# Fitting a helical minibinder to a gamma-glutamylcyclotransferase

A tyrosine flanked by two glutamates marked the binding site on this target, a gamma-glutamylcyclotransferase from Cytophagales. It offered the 64-residue minibinder an aromatic ring in acidic surroundings. All structures and changes in binding described here came from computation, not experiment.

Target sequence: MPTSATLSAHLFVYGTLLSASKHPMAHTLRQNSRLIGPGFFPGLVYDLGTYPGAVYDPSSGSHVHGEIYSVPETLLPTLDEYEGDEYVRTIVPVETATGFIDCLVYLFNQPTDSFPPIASGRYFD

Starting binder: PPPPSPAERRPARREARRMAAVIRWLLENGNPDAAAEVAEVLEWYEEEHGPGALELILEYQPPQ

Predicted structure:
Amino acid sequence: MPTSATLSAHLFVYGTLLSASKHPMAHTLRQNSRLIGPGFFPGLVYDLGTYPGAVYDPSSGSHVHGEIYSVPETLLPTLDEYEGDEYVRTIVPVETATGFIDCLVYLFNQPTDSFPPIASGRYFD
Amino acid sequence: PPPPSPAERRPARREARRMAAVIRWLLENGNPDAAAEVAEVLEWYEEEHGPGALELILEYQPPQ
Repeated sequence: MPTSATLSAHLFVYGTLLSASKHPMAHTLRQNSRLIGPGFFPGLVYDLGTYPGAVYDPSSGSHVHGEIYSVPETLLPTLDEYEGDEYVRTIVPVETATGFIDCLVYLFNQPTDSFPPIASGRYFD
Repeated sequence: PPPPSPAERRPARREARRMAAVIRWLLENGNPDAAAEVAEVLEWYEEEHGPGALELILEYQPPQ
């Protein structure tokens, strides 16, 4: 039974959860959340093989580009399990065309020195 | 056939964990079409990882 009010959070995605992705979790996100629009934050995104990892760096000359969703809060524990312990859910100010939105972001919390950065800052380029 | 090594099992277990989490959420919170969405997840997973892969999803126990 759905509740009459659903609590929501802003989630910034930059990899396999982007709206262009064919991954089932990206499909679930599209069907069960509201896409707000594109955004970016200062940092780097790295190619980890089959999925990416981003770091936040407010002094970076590079940007991580992605999309902001308004997601049901019931999805957050599922996303934590989905992303696993290689990522930390962190609040990041994400820049959009209309200003900054504080978003939850899954930032990579492992060393990055053995992975190539994605120069464009965009996973699907 | 011998069981896969720890290195071979880690990627498969990670993906099985991820798909189990999606399926569980859909069953608990999805709309009336949740069964169809679950079927799509299972089809994707089997296509991506081959026959017998679904057994890893069924064996997954969520962390506490």

The tyrosine was the target's Y82, between E81 and E83. The binder's first helix ran past it, from the target's Y51 to a patch formed by T28, N32, L75 and T78, while the second helix lay against the target's H23 and P24. Each mutant was made from the template, meaning the best design up to that point.

## 1. Positions 18 and 44

The first mutant changed R to Y at position 18 and W to D at position 44. R18 had lain against the target's Y82 and hydrogen-bonded to it, and W44 had covered the target's H23 and P24.

This mutant was predicted to bind more weakly and was dropped. It could not be placed reliably on the target. Trading a broad ring for a small carboxylate may have cost packing, but either substitution could have been responsible.

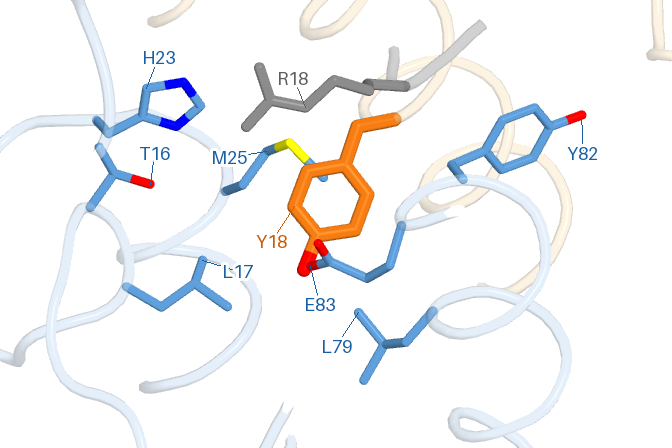
R to Y at position 18, with the old side chain gray, the new one orange, and target residues including H23, Y82 and E83 blue. Dashes in these pictures mark polar contacts in a single prediction; the discussion ignores those that don't recur across predictions.

## 2. Positions 22 and 25

Next came V to L at position 22 and W to F at position 25. V22 had touched the target's M25. W25 had rested on the target's T28, N32, L75 and T78 and hydrogen-bonded to T74.

The pair was predicted to bind far more tightly, and this mutant became the template. L22 reached the target's P24 and T28 as well as M25, while F25 kept the tryptophan's packing partners without bonding to T74. The binder's A21 gained contact with the target's Y82, although M19 and V41 eased away from the target's H23 and P24, respectively. The two substitutions probably improved the hydrophobic fit, in unknown shares.

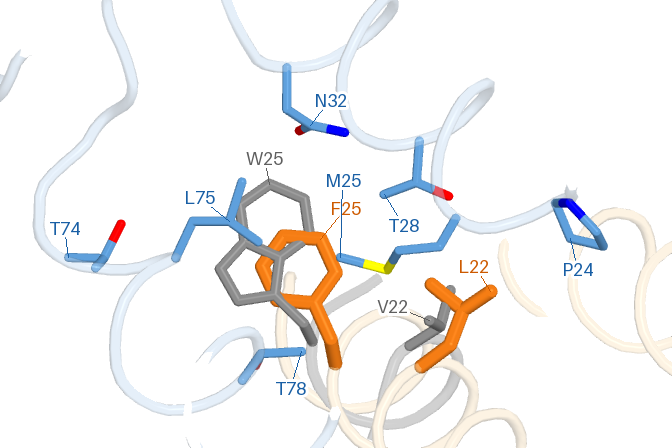
V to L at position 22 and W to F at position 25, beside the target's P24, M25, T28, N32, L75 and T78.

## 3. Positions 21 and 49

A to V at position 21 was paired with H to F at position 49. A21 had sat against the target's E81 and Y82, whereas H49 had no lasting contact.

Binding was predicted to be tighter, so both were kept. V21 met the same partners, F49 stayed off the target, and R17 lost a hydrogen bond to the backbone of the target's Y82. Valine may have filled the space more fully, though an indirect effect of F49 remained possible.

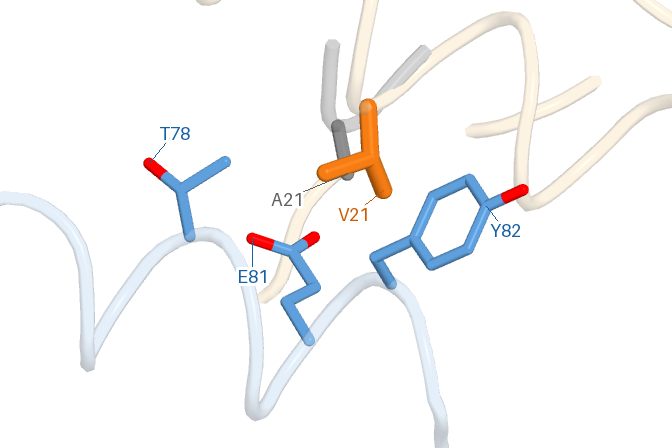
A to V at position 21, near the target's T78, E81 and Y82.

## 4. Positions 4, 29 and 62

This mutant combined P to L at position 4, N to Q at position 29 and P to R at position 62. Of the old residues, only P62 had even grazed the target, at E81.

It was predicted to bind more tightly and replaced the template. Q29 hydrogen-bonded to the target's N32, plausibly because an extra methylene extended the amide's reach. L4 and R62 made no lasting contact. R17 gained hydrogen bonds to the backbone of the target's E81 and Y82, which may also have helped, while the binder's Y60 lost its bond to E81.

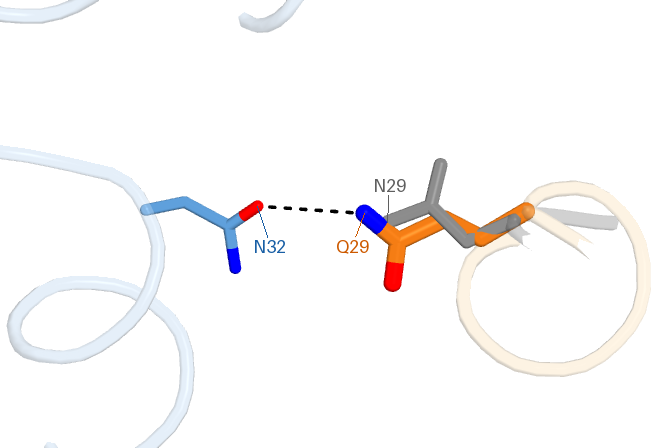
N to Q at position 29, with the target's N32.

## 5. Positions 14, 15 and 22

The substitutions were R to D at position 14, E to Q at position 15 and L to P at position 22. R14 had packed against and hydrogen-bonded to the target's Y51 and formed a salt bridge with E86. E15 had hydrogen-bonded to the target's H23, and L22 had touched its P24, M25 and T28.

Far weaker binding was predicted, and the template stood. D14 put a negative charge near the target's E86, Q15 lost H23, P22 lost T28, and Q29 lost its hydrogen bond. Charge repulsion and a proline within the helix were both likely liabilities.

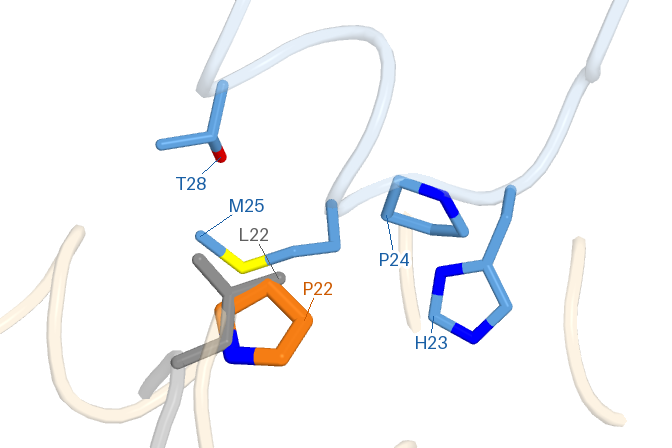
L to P at position 22, among the target's H23, P24, M25 and T28.

## 6. Positions 17, 25 and 26

R to Y at position 17 came with F to Y at position 25 and L to N at position 26. R17 had bonded to the backbone of the target's E81 and Y82, F25 had occupied the patch around the target's L75, and L26 had brushed its T28.

The mutant was predicted to bind more weakly and was set aside. Y17 kept the bond to E81 alone, and both Y25 and Q29 lost the target's N32. A new hydrogen bond from the binder's E37 to the target's H27 apparently did not compensate.

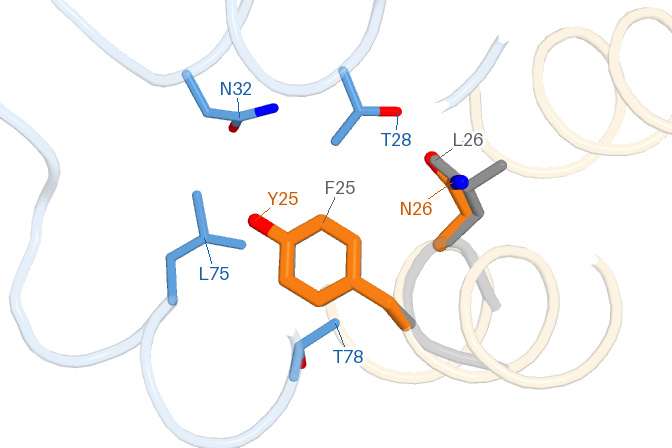
F to Y at position 25 and L to N at position 26, with the target's T28, N32, L75 and T78.

## 7. Positions 15 and 21

Here the changes were E to T at position 15 and V to R at position 21. E15 had engaged the target's H23, and V21 had nestled against its E81 and Y82.

Predicted to bind far more weakly, this mutant was discarded. No dependable arrangement of the complex emerged. Arginine may have been too bulky for the valine's space, or threonine too short to reach the histidine.

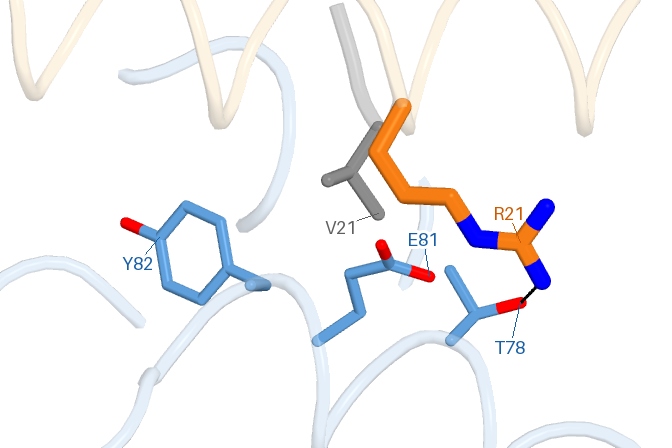
V to R at position 21, beside the target's T78, E81 and Y82.

## 8. Positions 11, 18 and 22

This mutant carried P to Q at position 11, R to M at position 18 and L to I at position 22. P11 had skimmed the target's T50. R18 had lain on the target's Y82, bonded to its backbone and paired with E83, while L22 had spanned the target's P24, M25 and T28.

It was predicted to bind about as tightly as the template, which was retained. M18 kept the packing on Y82 without the polar contacts, and I22 exchanged T28 for Y82. Q11 settled against the target's T50, and V41 against its P24. Added packing may have balanced the lost polar interactions.

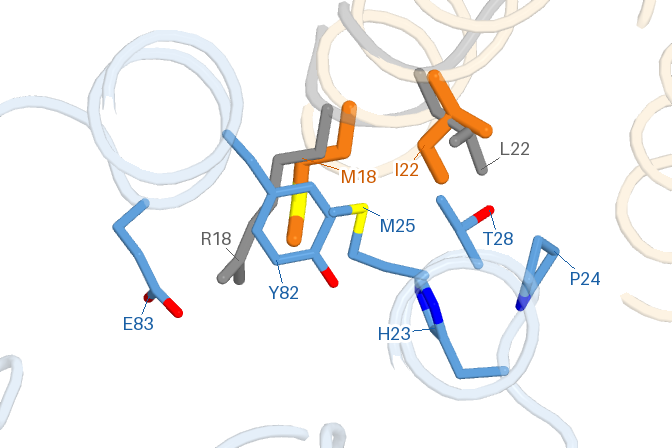
L to I at position 22 and R to M at position 18, near the target's P24, M25, T28, Y82 and E83.

## 9. Positions 14, 18 and 25

R to H at position 14 and R to F at position 18 accompanied F to W at position 25. R14 had held the target's Y51 and E86, R18 its Y82 and E83, and F25 the patch around L75.

The prediction was for much weaker binding, leaving the template unchanged. H14 lost the target, and F18 kept only packing on Y82. W25 regained a bond to the backbone of the target's T74, but R17 and Q29 lost bonds to the target's E81 and N32. Removing both positive charges from this acidic surface probably contributed.

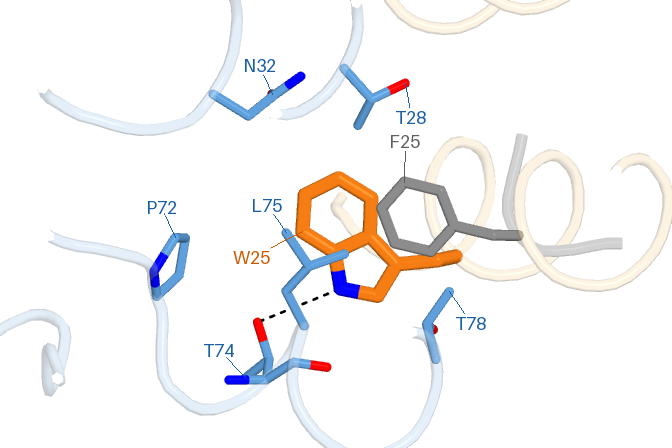
F to W at position 25, with the target's T28, N32, T74, L75 and T78.

## 10. Positions 15 and 21

E to L at position 15 was combined with V to R at position 21. The glutamate had bonded to the target's H23, and the valine had touched its E81 and Y82.

This mutant was predicted to bind far more weakly and was not kept. Like mutant 7, it had no trustworthy placement. Since both removed E15 and introduced R21, a lost hydrogen bond could not be distinguished from crowding as the cause.

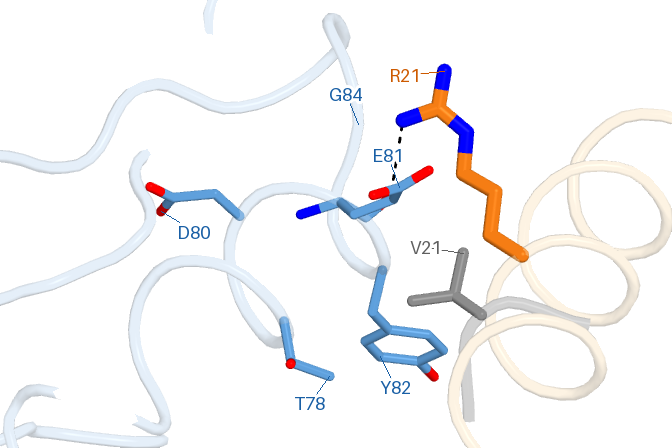
V to R at position 21, amid the target's T78, D80, E81, Y82 and G84.

## 11. Positions 14, 22 and 24

The substitutions were R to L at position 14, L to H at position 22 and R to A at position 24. R14 had engaged the target's Y51 and E86, L22 had covered its P24, M25 and T28, and R24 had formed a salt bridge with its E81.

Weaker binding was predicted, so the template remained. H22 preserved the leucine's contacts and added a hydrogen bond to T28, but L14 only grazed Y51 and A24 had no lasting partner. The missing salt bridges were the likeliest cause.

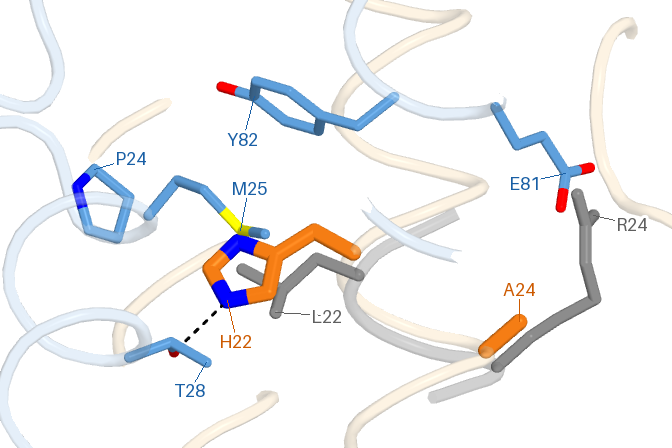
L to H at position 22 and R to A at position 24, with the target's P24, M25, T28 and E81.

## 12. Positions 9, 41 and 61

R to E at position 9 came with V to T at position 41 and Q to L at position 61. V41 had lightly touched the target's P24, and the others had no persistent contact.

The mutant was predicted to bind more tightly and became the template. T41 packed against the target's P24, while E9 and L61 stayed clear of the interface. So small a change in contacts did not fully explain the gain.

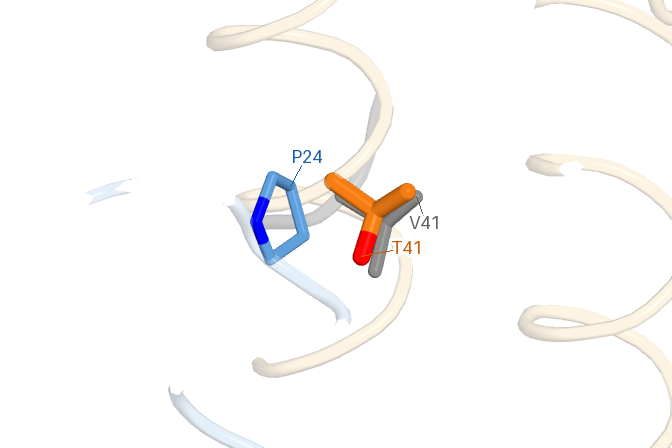
V to T at position 41, next to the target's P24.

## 13. Positions 14, 26 and 41

This mutant changed R to V at position 14, L to S at position 26 and T to F at position 41. R14 had held the target's Y51 and E86, L26 had brushed its T28, and T41 had met its P24.

It was predicted to bind more weakly and was dropped. V14 still touched Y51 and F41 still touched P24, while S26 made no lasting contact. The binder's R10 took up a salt bridge with the target's E86, but perhaps could not replace the combined interactions of R14.

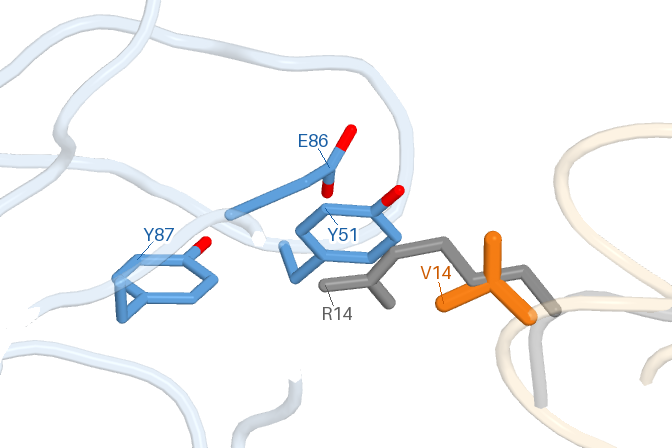
R to V at position 14, near the target's Y51, E86 and Y87.

## 14. Positions 15 and 18

E to L at position 15 was joined by R to F at position 18. E15 had bonded to the target's H23. R18 had packed against the target's Y82, paired with E83 and bonded to the backbone of both.

Binding was predicted to be far weaker, and the template stayed. The modelled complex was too uncertain to read contacts from, but neither new side chain could have supplied the old hydrogen bonds.

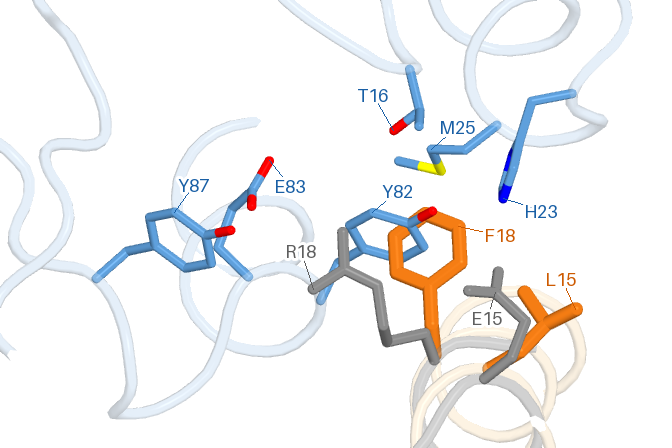
R to F at position 18 and E to L at position 15, overlaid on the template's pose beside the target's H23, Y82 and E83.

## 15. Positions 14, 18 and 41

Aromatic rings were introduced through R to F at position 14, R to W at position 18 and T to W at position 41. R14 had engaged the target's Y51 and E86, R18 its Y82 and E83, and T41 its P24.

This mutant was predicted to bind far more weakly and was discarded. It found no reliable position on the target, so lost charge pairing and excess bulk remained only plausible explanations.

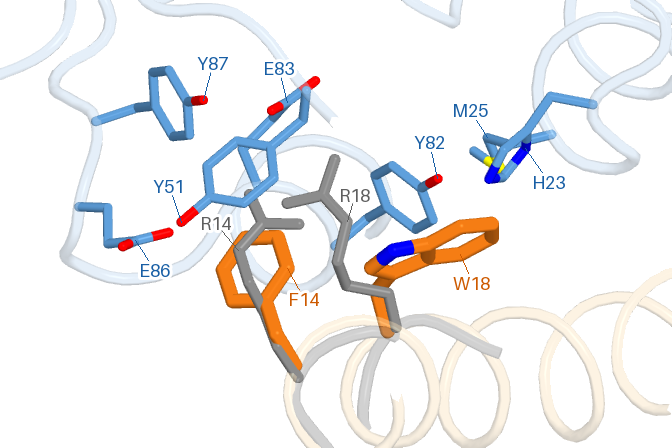
R to W at position 18 and R to F at position 14, superimposed on the template's pose with the target's Y51, Y82, E83 and E86.

## 16. Positions 15 and 22

E to L at position 15 was paired with L to R at position 22. E15 had hydrogen-bonded to the target's H23, and L22 had rested on its P24, M25 and T28.

Much weaker binding was predicted, and the template held. L15 only skimmed the target's H23 and Y51. R22 still touched P24 and M25 and hydrogen-bonded to T28 and the P24 backbone, but the binder's T41 lost its packing. Losing the histidine bond and placing a charge on a largely nonpolar patch probably outweighed the new contacts.

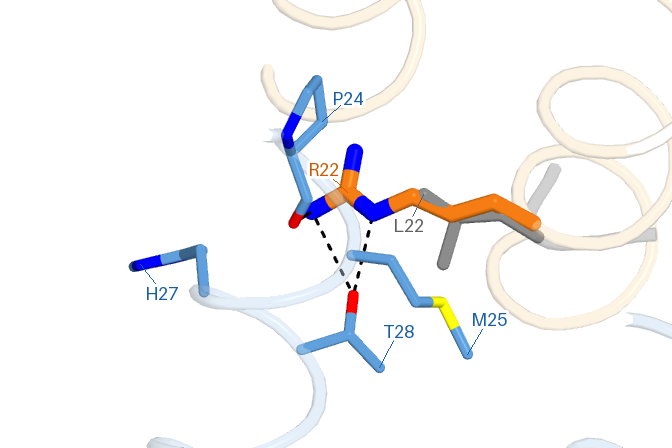
L to R at position 22, among the target's P24, M25, H27 and T28.

## What the target favored

The best design was mutant 12, which carried forward the substitutions of mutants 2, 3 and 4 and was predicted to bind far more tightly than the starting binder.

Final binder: PPPLSPAEERPARREARRMAVLIRFLLEQGNPDAAAEVAETLEWYEEEFGPGALELILEYLRPQ

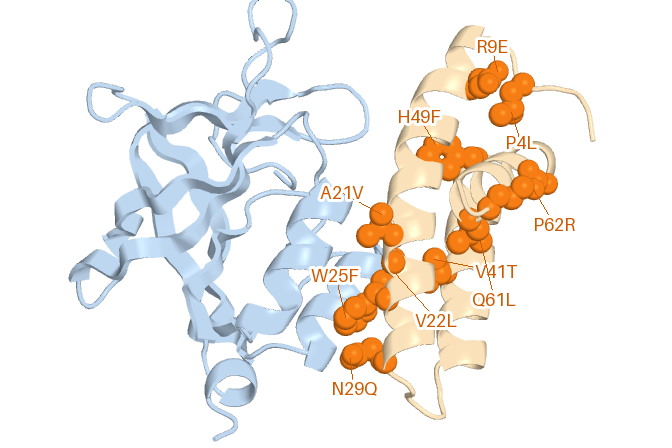
The whole final complex, with the target pale blue, the binder pale orange and the side chains that differ from the start as orange spheres.

The predictions favored a hydrophobic ridge along the binder's first helix: V21 against the target's E81 and Y82, L22 over its P24, M25 and T28, and F25 on its T28, N32, L75 and T78. From the second helix, T41 and W44 covered the target's P24, with W44 also meeting H23.

Around that ridge, they favored long polar side chains. R14, R18 and R24 paired with the target's E86, E83 and E81, R17 bonded to its backbone, and E15 and Q29 reached its H23 and N32. Every mutant that replaced R14 or E15 was predicted to bind more weakly, although each carried other substitutions too. Methionine at position 18 and isoleucine at position 22 were tolerated in one combination.

The predictions disfavored mutants with an acid near the target's E86, an aromatic ring at position 18, arginine at position 21 or 22, or proline at position 22. Because no substitution was tried alone, each of these preferences remained an inference from combinations.